# Shaping an antibody interface against an Hfx-Cass5 protein

The surface this antibody Fv covers is largely helical, with polar and charged side chains flanked by hydrophobic patches. It belongs to the Integron Cassette Protein Hfx-Cass5 domain-containing protein of an unclassified Flavobacterium. Every structure and outcome here is a computed prediction, not a laboratory measurement.

Target sequence: MTDAIAEIGIDDMGRLFVRPAQQTFPHIYRTASEVHWDAARGYLYAPAALKGWTRQQWYSHIIDVVRLEAYCMLEVTAATRFINLEEGFGS

Starting design: VH: EVKLQQSGAELVKPGASVKLSCTASGFRLTKSYIHWVKQRPGQGLEWIGRIDTLILNIKYDPKFQGKATITVDMYSNIAYLRLTSLTSEDTAVYYCGRSTLDLTFDLWGAGTTVTVSS VL: DIELTQSPSSVPVTLGESVSISCRSSTSSPIELLFSLIYWFLQRPGQSPQLLIYYDNKLYSGVSDRFSGSGSGTDFTLRISRVEAGDFGVYYCLQKLGDLATFGSGTKLEIK

The predicted pose of the binder on its target:
Amino acid sequence: MTDAIAEIGIDDMGRLFVRPAQQTFPHIYRTASEVHWDAARGYLYAPAALKGWTRQQWYSHIIDVVRLEAYCMLEVTAATRFINLEEGFGS
Amino acid sequence: EVKLQQSGAELVKPGASVKLSCTASGFRLTKSYIHWVKQRPGQGLEWIGRIDTLILNIKYDPKFQGKATITVDMYSNIAYLRLTSLTSEDTAVYYCGRSTLDLTFDLWGAGTTVTVSS
Amino acid sequence: DIELTQSPSSVPVTLGESVSISCRSSTSSPIELLFSLIYWFLQRPGQSPQLLIYYDNKLYSGVSDRFSGSGSGTDFTLRISRVEAGDFGVYYCLQKLGDLATFGSGTKLEIK
């Protein structure tokens, strides 16, 4: 299946996050992939301590894990909002 | 052995269509991307597009919209590239490639030569 | 329209020397760069391309550690240490940008 991405950004804990528009992934943590679901906030996230990986690498990894393990392709659309990504903080 | 077997060389007239095949052996087309790449004689590589065999999603480079059609037959384990309205610009070698993780092409076919001659 | 420029277009190298190949993307937006990853391939004469580096700087399994990828943003480098006879051919970078991909112009590595 395919779902739109509502938001992509850096949360208040410095984690890269991806908010799906419609789907939830409460069991994604069981893949041992370091891709997690925050049920209270309703989004996927990567660890705040990004050991050796850039934001671009983690973003692609989140998309790949959700595709392979949950059979869902998350896609950026014209409605996708970008949160705290324009600062040039490096990735 | 894991491989991609591509169909044989094609000699075609301008204005015709051609359908190239890419047969997967040693694995199933169920979790892979299959990509198509063009290389004109003495030129570099051009990405045409890909099919995601897991979710059956197809993406094309805008330059190939309307020129190329990518399909897959999951039963026969074959990916296809159809090229239409052929011109001399379409004379090239066409490669198929597999990736599991996005553009990590870990397997390539040997290529199919298409020659468009008047 | 994304352009991916490689330099130099051709470089003569003596066996045992080290060489660097550059790849520059026209992508400049910080938001677009989140969706960008660089890959490196070698195409030896008469052969299909072969993957060397994925995800900007990760060495593909079975590829010699004489190859390394580095860079960030719009500027990326492939380094080849102690060039061997099997390293000659054309090197291509490939930029993923979202769901699309663009190959670089190519750099030919030749025996000096």

The prefixes H: and L: mark the heavy and light chains, each numbered sequentially; unprefixed residues are the target's. Each variant is made from and compared with the parent, the best design so far.

## Variant 1

With K to D at position H:31, S to G at H:32 and L to N at L:37, predicted binding is severely impaired. In the parent, the H:K31 backbone hydrogen-bonds to R67, H:S32 grazes it, and L:L37 rests against Q56 and Q57. The variant cannot be placed reliably on the target, so the cause is unresolved.

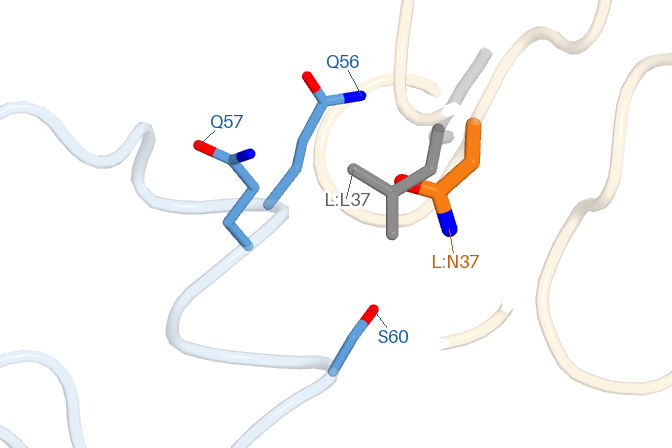
L to N at L:37 near Q56, Q57 and S60, with the old side chain gray, the new orange and target residues blue. Each close-up shows one of several predicted models, with close polar atoms joined by dashes; some don't hold up in repeat predictions, and the text doesn't count them.

## Variant 2

Computationally, the binder carrying K to N at position L:58 binds less well than the parent. Lysine lies against W53, whereas asparagine only brushes W53 and Q57. The indole ring probably needs more hydrocarbon than this short amide supplies.

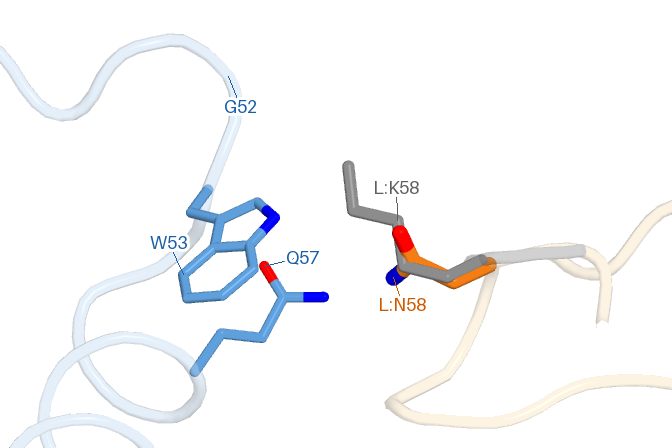
K to N at L:58 near W53 and Q57.

## Variant 3

For K to E at position H:59, the predicted verdict is unfavorable. Lysine forms a salt bridge with E75, while glutamate finds no lasting partner, probably because the two acids repel.

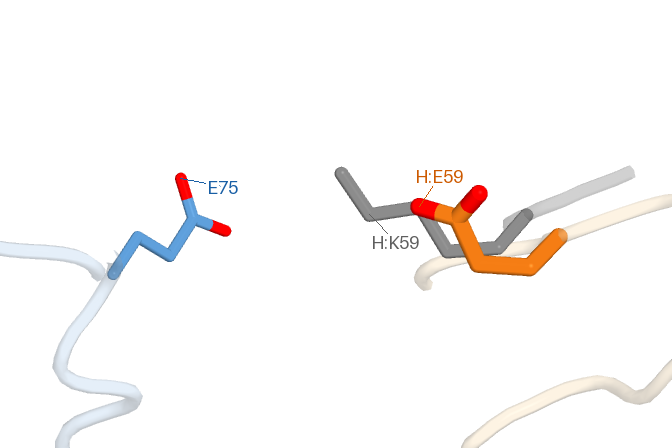
K to E at H:59 near E75.

## Variant 4

With L to V at position H:54, I to L at L:31 and L to R at L:34, modelled binding is greatly impaired. Originally, H:L54 touches R67, L68 and Y71, L:I31 touches F82, and L:L34 touches R55 and Y59. Arginine near R55 may be repelled, but no trustworthy complex emerges to check this.

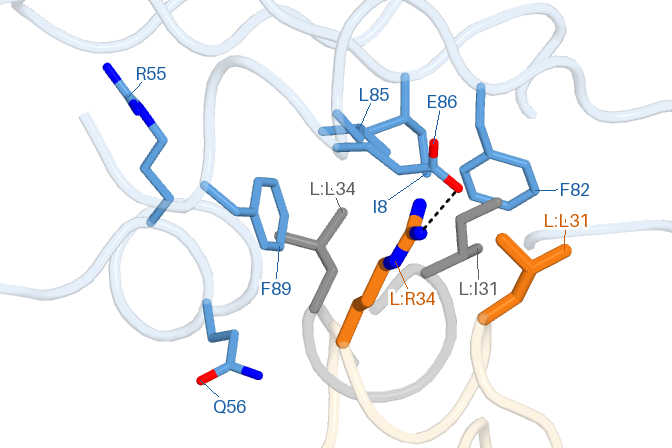
L to R at L:34 and I to L at L:31 near R55 and F82.

## Variant 5

The binder carrying S to T at position L:36 is predicted to bind comparably to the parent. Both residues merely skim Q56, and serine stays.

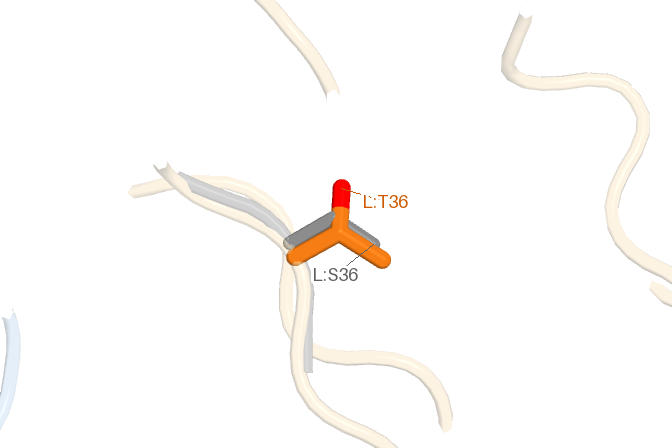
S to T at L:36, with no target residue close enough to draw.

## Variant 6

For L to Q at position L:37, the computed verdict is unfavorable. Glutamine trades packing against Q56 and Q57 for a hydrogen bond to S60. Bonds from H:T100 to R67, L:Y55 to D64 and L:N57 to Q57 also vanish, suggesting that leucine helps seat the wider interface.

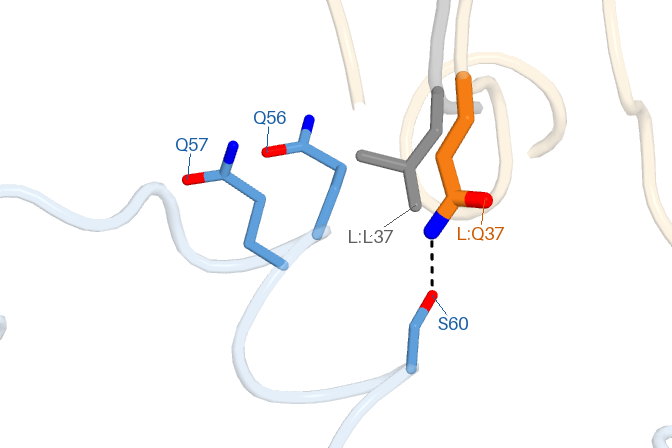
L to Q at L:37 near Q56, Q57 and S60.

## Variant 7

With I to F at position H:55, predicted binding is improved. Isoleucine reaches only M73, whereas phenylalanine also covers R67, Y71 and C72, so a broad ring appears to fill this patch better. Elsewhere, H:K31 gains packing and a hydrogen bond with Y71, H:N57 meets M73, and L:D99 no longer crowds the similarly charged E75. This variant becomes the parent.

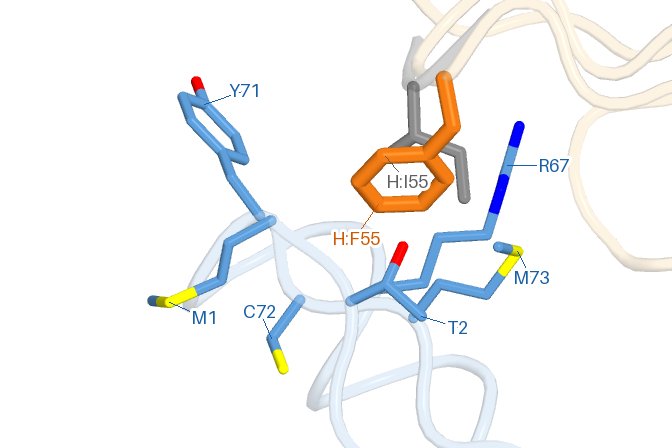
I to F at H:55 near R67, Y71, C72 and M73.

## Variant 8

Computationally, the binder carrying F to Y at position H:55, P to I at L:30 and I to V at L:31 binds far worse than the parent. Tyrosine exchanges R67 for M1 and hydrogen-bonds to the Y71 and C72 backbones. L:I30 settles against F89, L:V31 retains F82, and L:D56 loses its hydrogen bond to Q56. These mixed changes do not explain so large a decline.

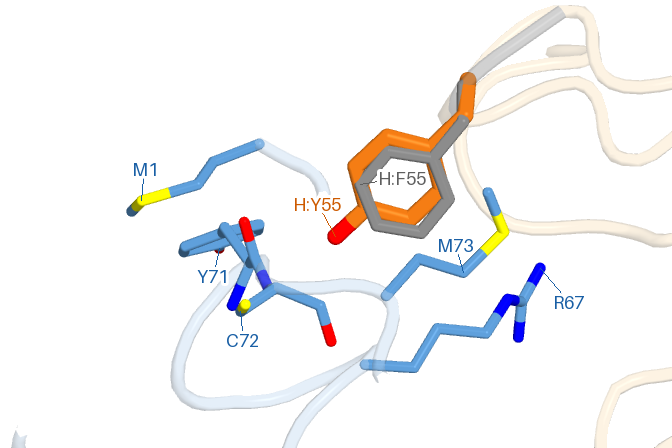
F to Y at H:55 near M1, R67, Y71 and C72.

## Variant 9

For D to G at position H:102, L to V at L:34 and Y to P at L:55, the predicted verdict is strongly unfavorable. H:102 remains marginal to D64, valine leaves I8, R55 and Y59 for L85 and F89, and proline lacks tyrosine's hydrogen bond to D64. H:K31 also lets go of R67 and Y71. Glycine and proline may reshape their loops, but no substitution can be singled out.

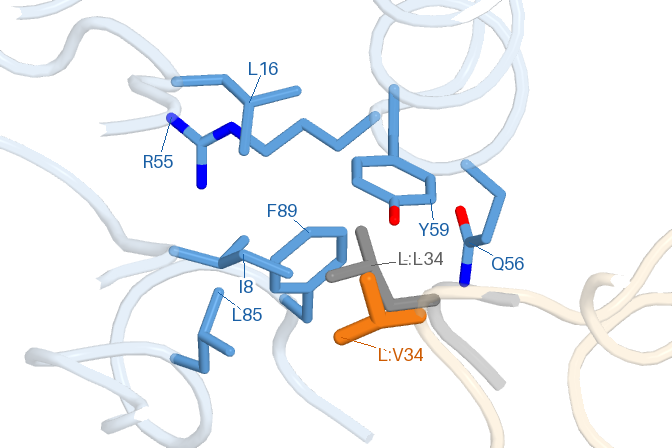
L to V at L:34 near I8, Y59, L85 and F89.

## Variant 10

With F to L at position L:35, predicted binding is essentially unchanged. Phenylalanine spans I8, Y59, V76 and F82, while leucine keeps only Y59. New packing between L:P30 and L85 may compensate. The parent stands.

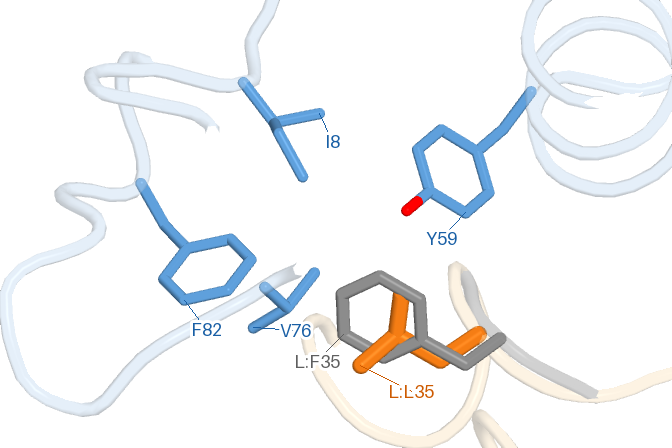
F to L at L:35 near I8, Y59, V76 and F82.

## Variant 11

The binder carrying Y to I at position H:33, T to L at H:100 and L to F at L:34 is expected to bind much less well than the parent. Both heavy-chain positions lose hydrogen bonds to R67, and H:100 also leaves L68. Phenylalanine gives up I8 but adds Q56, L85 and F89. A looser hold around R67 is one possible cause.

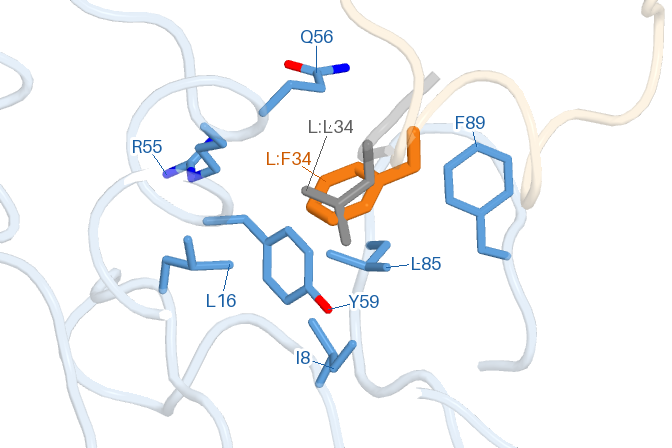
L to F at L:34 near R55, Y59, L85 and F89.

## Variant 12

For K to N at position H:31, L to P at L:33 and N to G at L:57, the modelled verdict is sharply unfavorable. H:31 trades hydrogen bonds to R67 and Y71 for contact with L68, and glycine forfeits the bond to Q57. H:T100 and L:I31 lose contacts too. Together, these losses probably outweigh proline's new backbone bond to Q56.

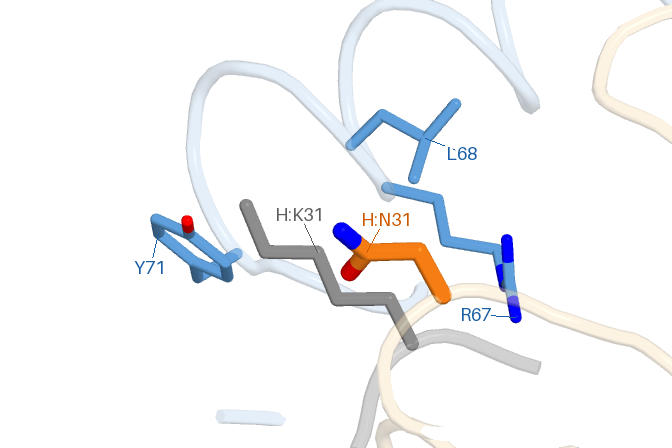
K to N at H:31 near R67, L68 and Y71.

## Variant 13

With L to W at position H:54, computed binding is impaired. Leucine leans on R67, but tryptophan lies against Y71, and the H:K31 backbone loses its bond to R67. The indole may be too bulky to fit beside the arginine.

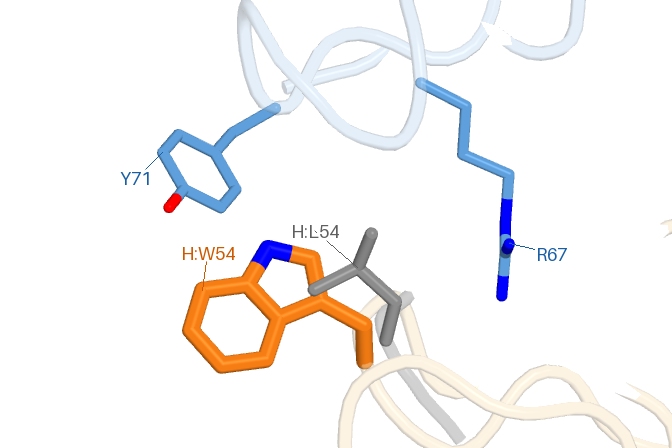
L to W at H:54 near R67 and Y71.

## Variant 14

Computationally, the binder carrying R to T at position H:28, Y to F at H:33 and K to L at L:58 binds better than the parent. Neither residue at H:28 steadily engages the target. Phenylalanine stays against R67 without tyrosine's hydrogen bond, and leucine keeps the W53 contact without lysine's charge. The H:K31 bond to R67 and H:T100 packing against L68 disappear. Less polar packing may be the advantage, though this variant cannot apportion credit. All three substitutions carry forward.

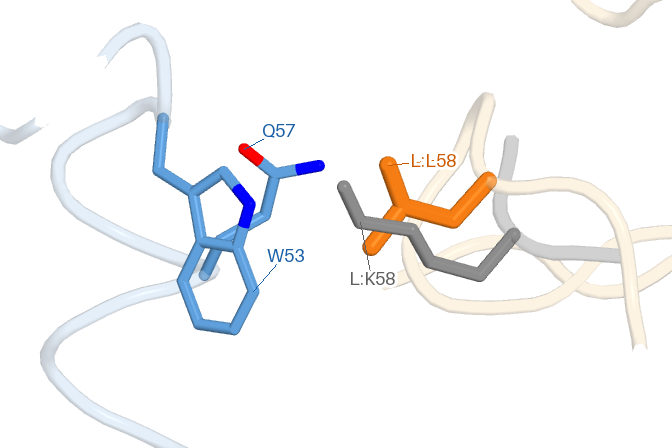
K to L at L:58 near W53 and Q57.

## Variant 15

For F to Y at position H:33 and F to L at both H:55 and L:35, the predicted verdict is unfavorable. Tyrosine regains its bond to R67, but H:L55 loses R67, L:L35 loses I8 and F82, and H:K31 releases Y71. Reduced coverage by the smaller side chains may contribute.

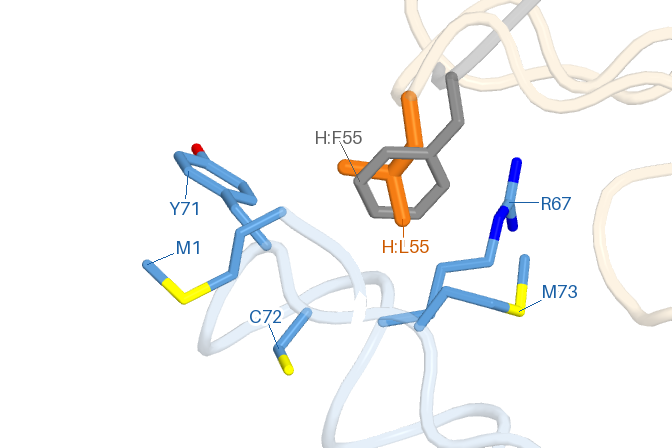
F to L at H:55 near R67, Y71, C72 and M73.

## Variant 16

With F to Y at position H:33 alone, predicted binding is impaired. This reversal supports a role for phenylalanine in the gain of variant 14. Both rings rest on R67, so packing does not explain the difference; perhaps the hydroxyl, here without a target partner, is costly to remove from water.

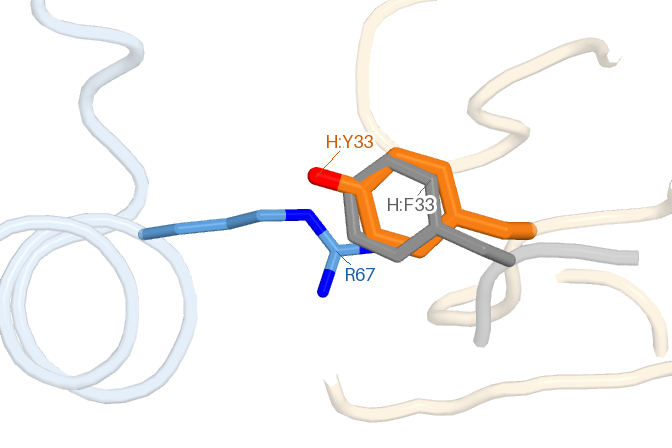
F to Y at H:33 near R67.

## Variant 17

The binder carrying L to F at position L:34 is modelled to bind about as well as the parent. The ring keeps I8, R55 and Y59 and adds Q56, L85 and F89, perhaps offset by loss of the L:D56 bond to Q56. Leucine stays, and the tolerance hints that variant 11 suffers mainly from its heavy-chain substitutions.

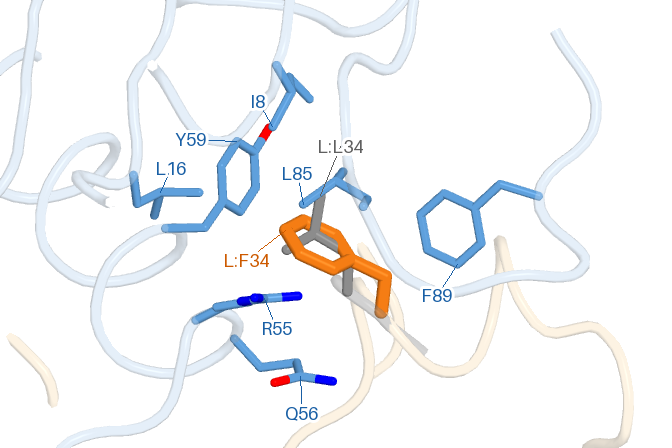
L to F at L:34 near I8, Q56, Y59 and F89.

## Variant 18

For K to V at position H:31, D to H at H:102 and I to T at L:31, the computed verdict is strongly unfavorable. Valine keeps L68 and gains a backbone bond to R67 but loses Y71. Histidine retains H61 and removes an acid beside D64, yet loses the backbone bond to it. Threonine still touches F82, while L:D56 releases Q56. The lost hydrogen bonds may matter collectively.

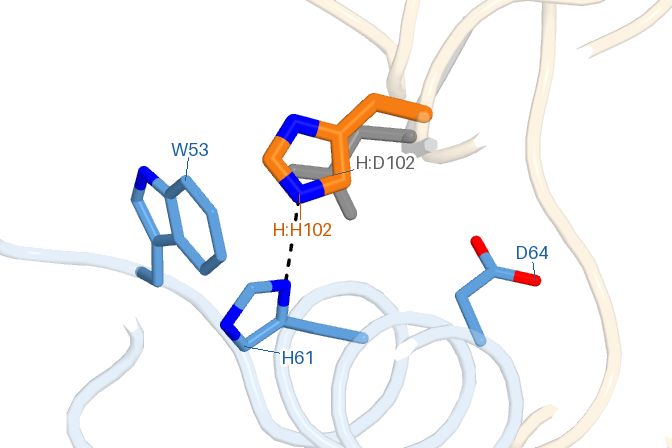
D to H at H:102 near W53, H61 and D64.

## The resulting design

Variant 14 is the best overall, with a confidently modelled interface and predicted binding far better than at the start. It carries H:F55 from variant 7, together with H:T28, H:F33 and L:L58.

Final design: VH: EVKLQQSGAELVKPGASVKLSCTASGFTLTKSFIHWVKQRPGQGLEWIGRIDTLFLNIKYDPKFQGKATITVDMYSNIAYLRLTSLTSEDTAVYYCGRSTLDLTFDLWGAGTTVTVSS VL: DIELTQSPSSVPVTLGESVSISCRSSTSSPIELLFSLIYWFLQRPGQSPQLLIYYDNLLYSGVSDRFSGSGSGTDFTLRISRVEAGDFGVYYCLQKLGDLATFGSGTKLEIK

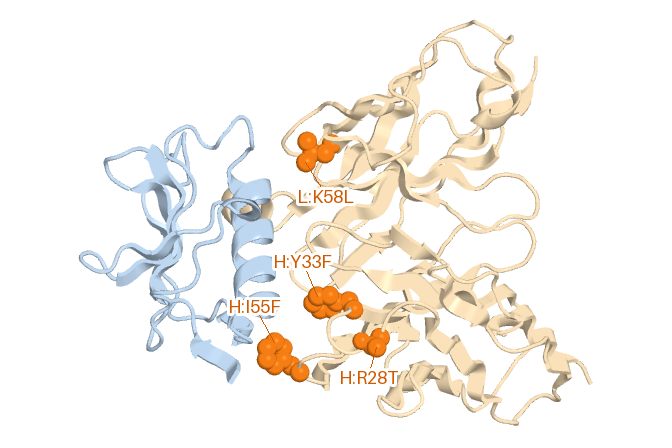
The final complex, with the target pale blue, the binder pale orange and side chains that differ from the start as orange spheres.

## What this target wants

The predictions favor nonpolar packing around R67, alongside its salt bridge with H:D52: phenylalanine at H:33, leucine at H:54, and phenylalanine at H:55 extending across Y71, C72 and M73. They also favor lysine at H:59, leucine at L:37 against Q56 and Q57, and enough hydrocarbon at L:58 to reach W53.

L:I31, L:L34 and L:F35 cover the hydrophobic patch around I8, Y59 and F82, where exchanging leucine and phenylalanine at L:34 or L:35 alone changes little. Modelled hydrogen bonds from H:K31, H:D102, L:Y55, L:D56 and L:N57 complete the interface, though none of these positions is tested alone.

The predictions disfavor glutamate at H:59, tryptophan at H:54, tyrosine at H:33 and amides at L:37 or L:58. A new hydrogen bond offers no assurance of improvement when it displaces existing contacts.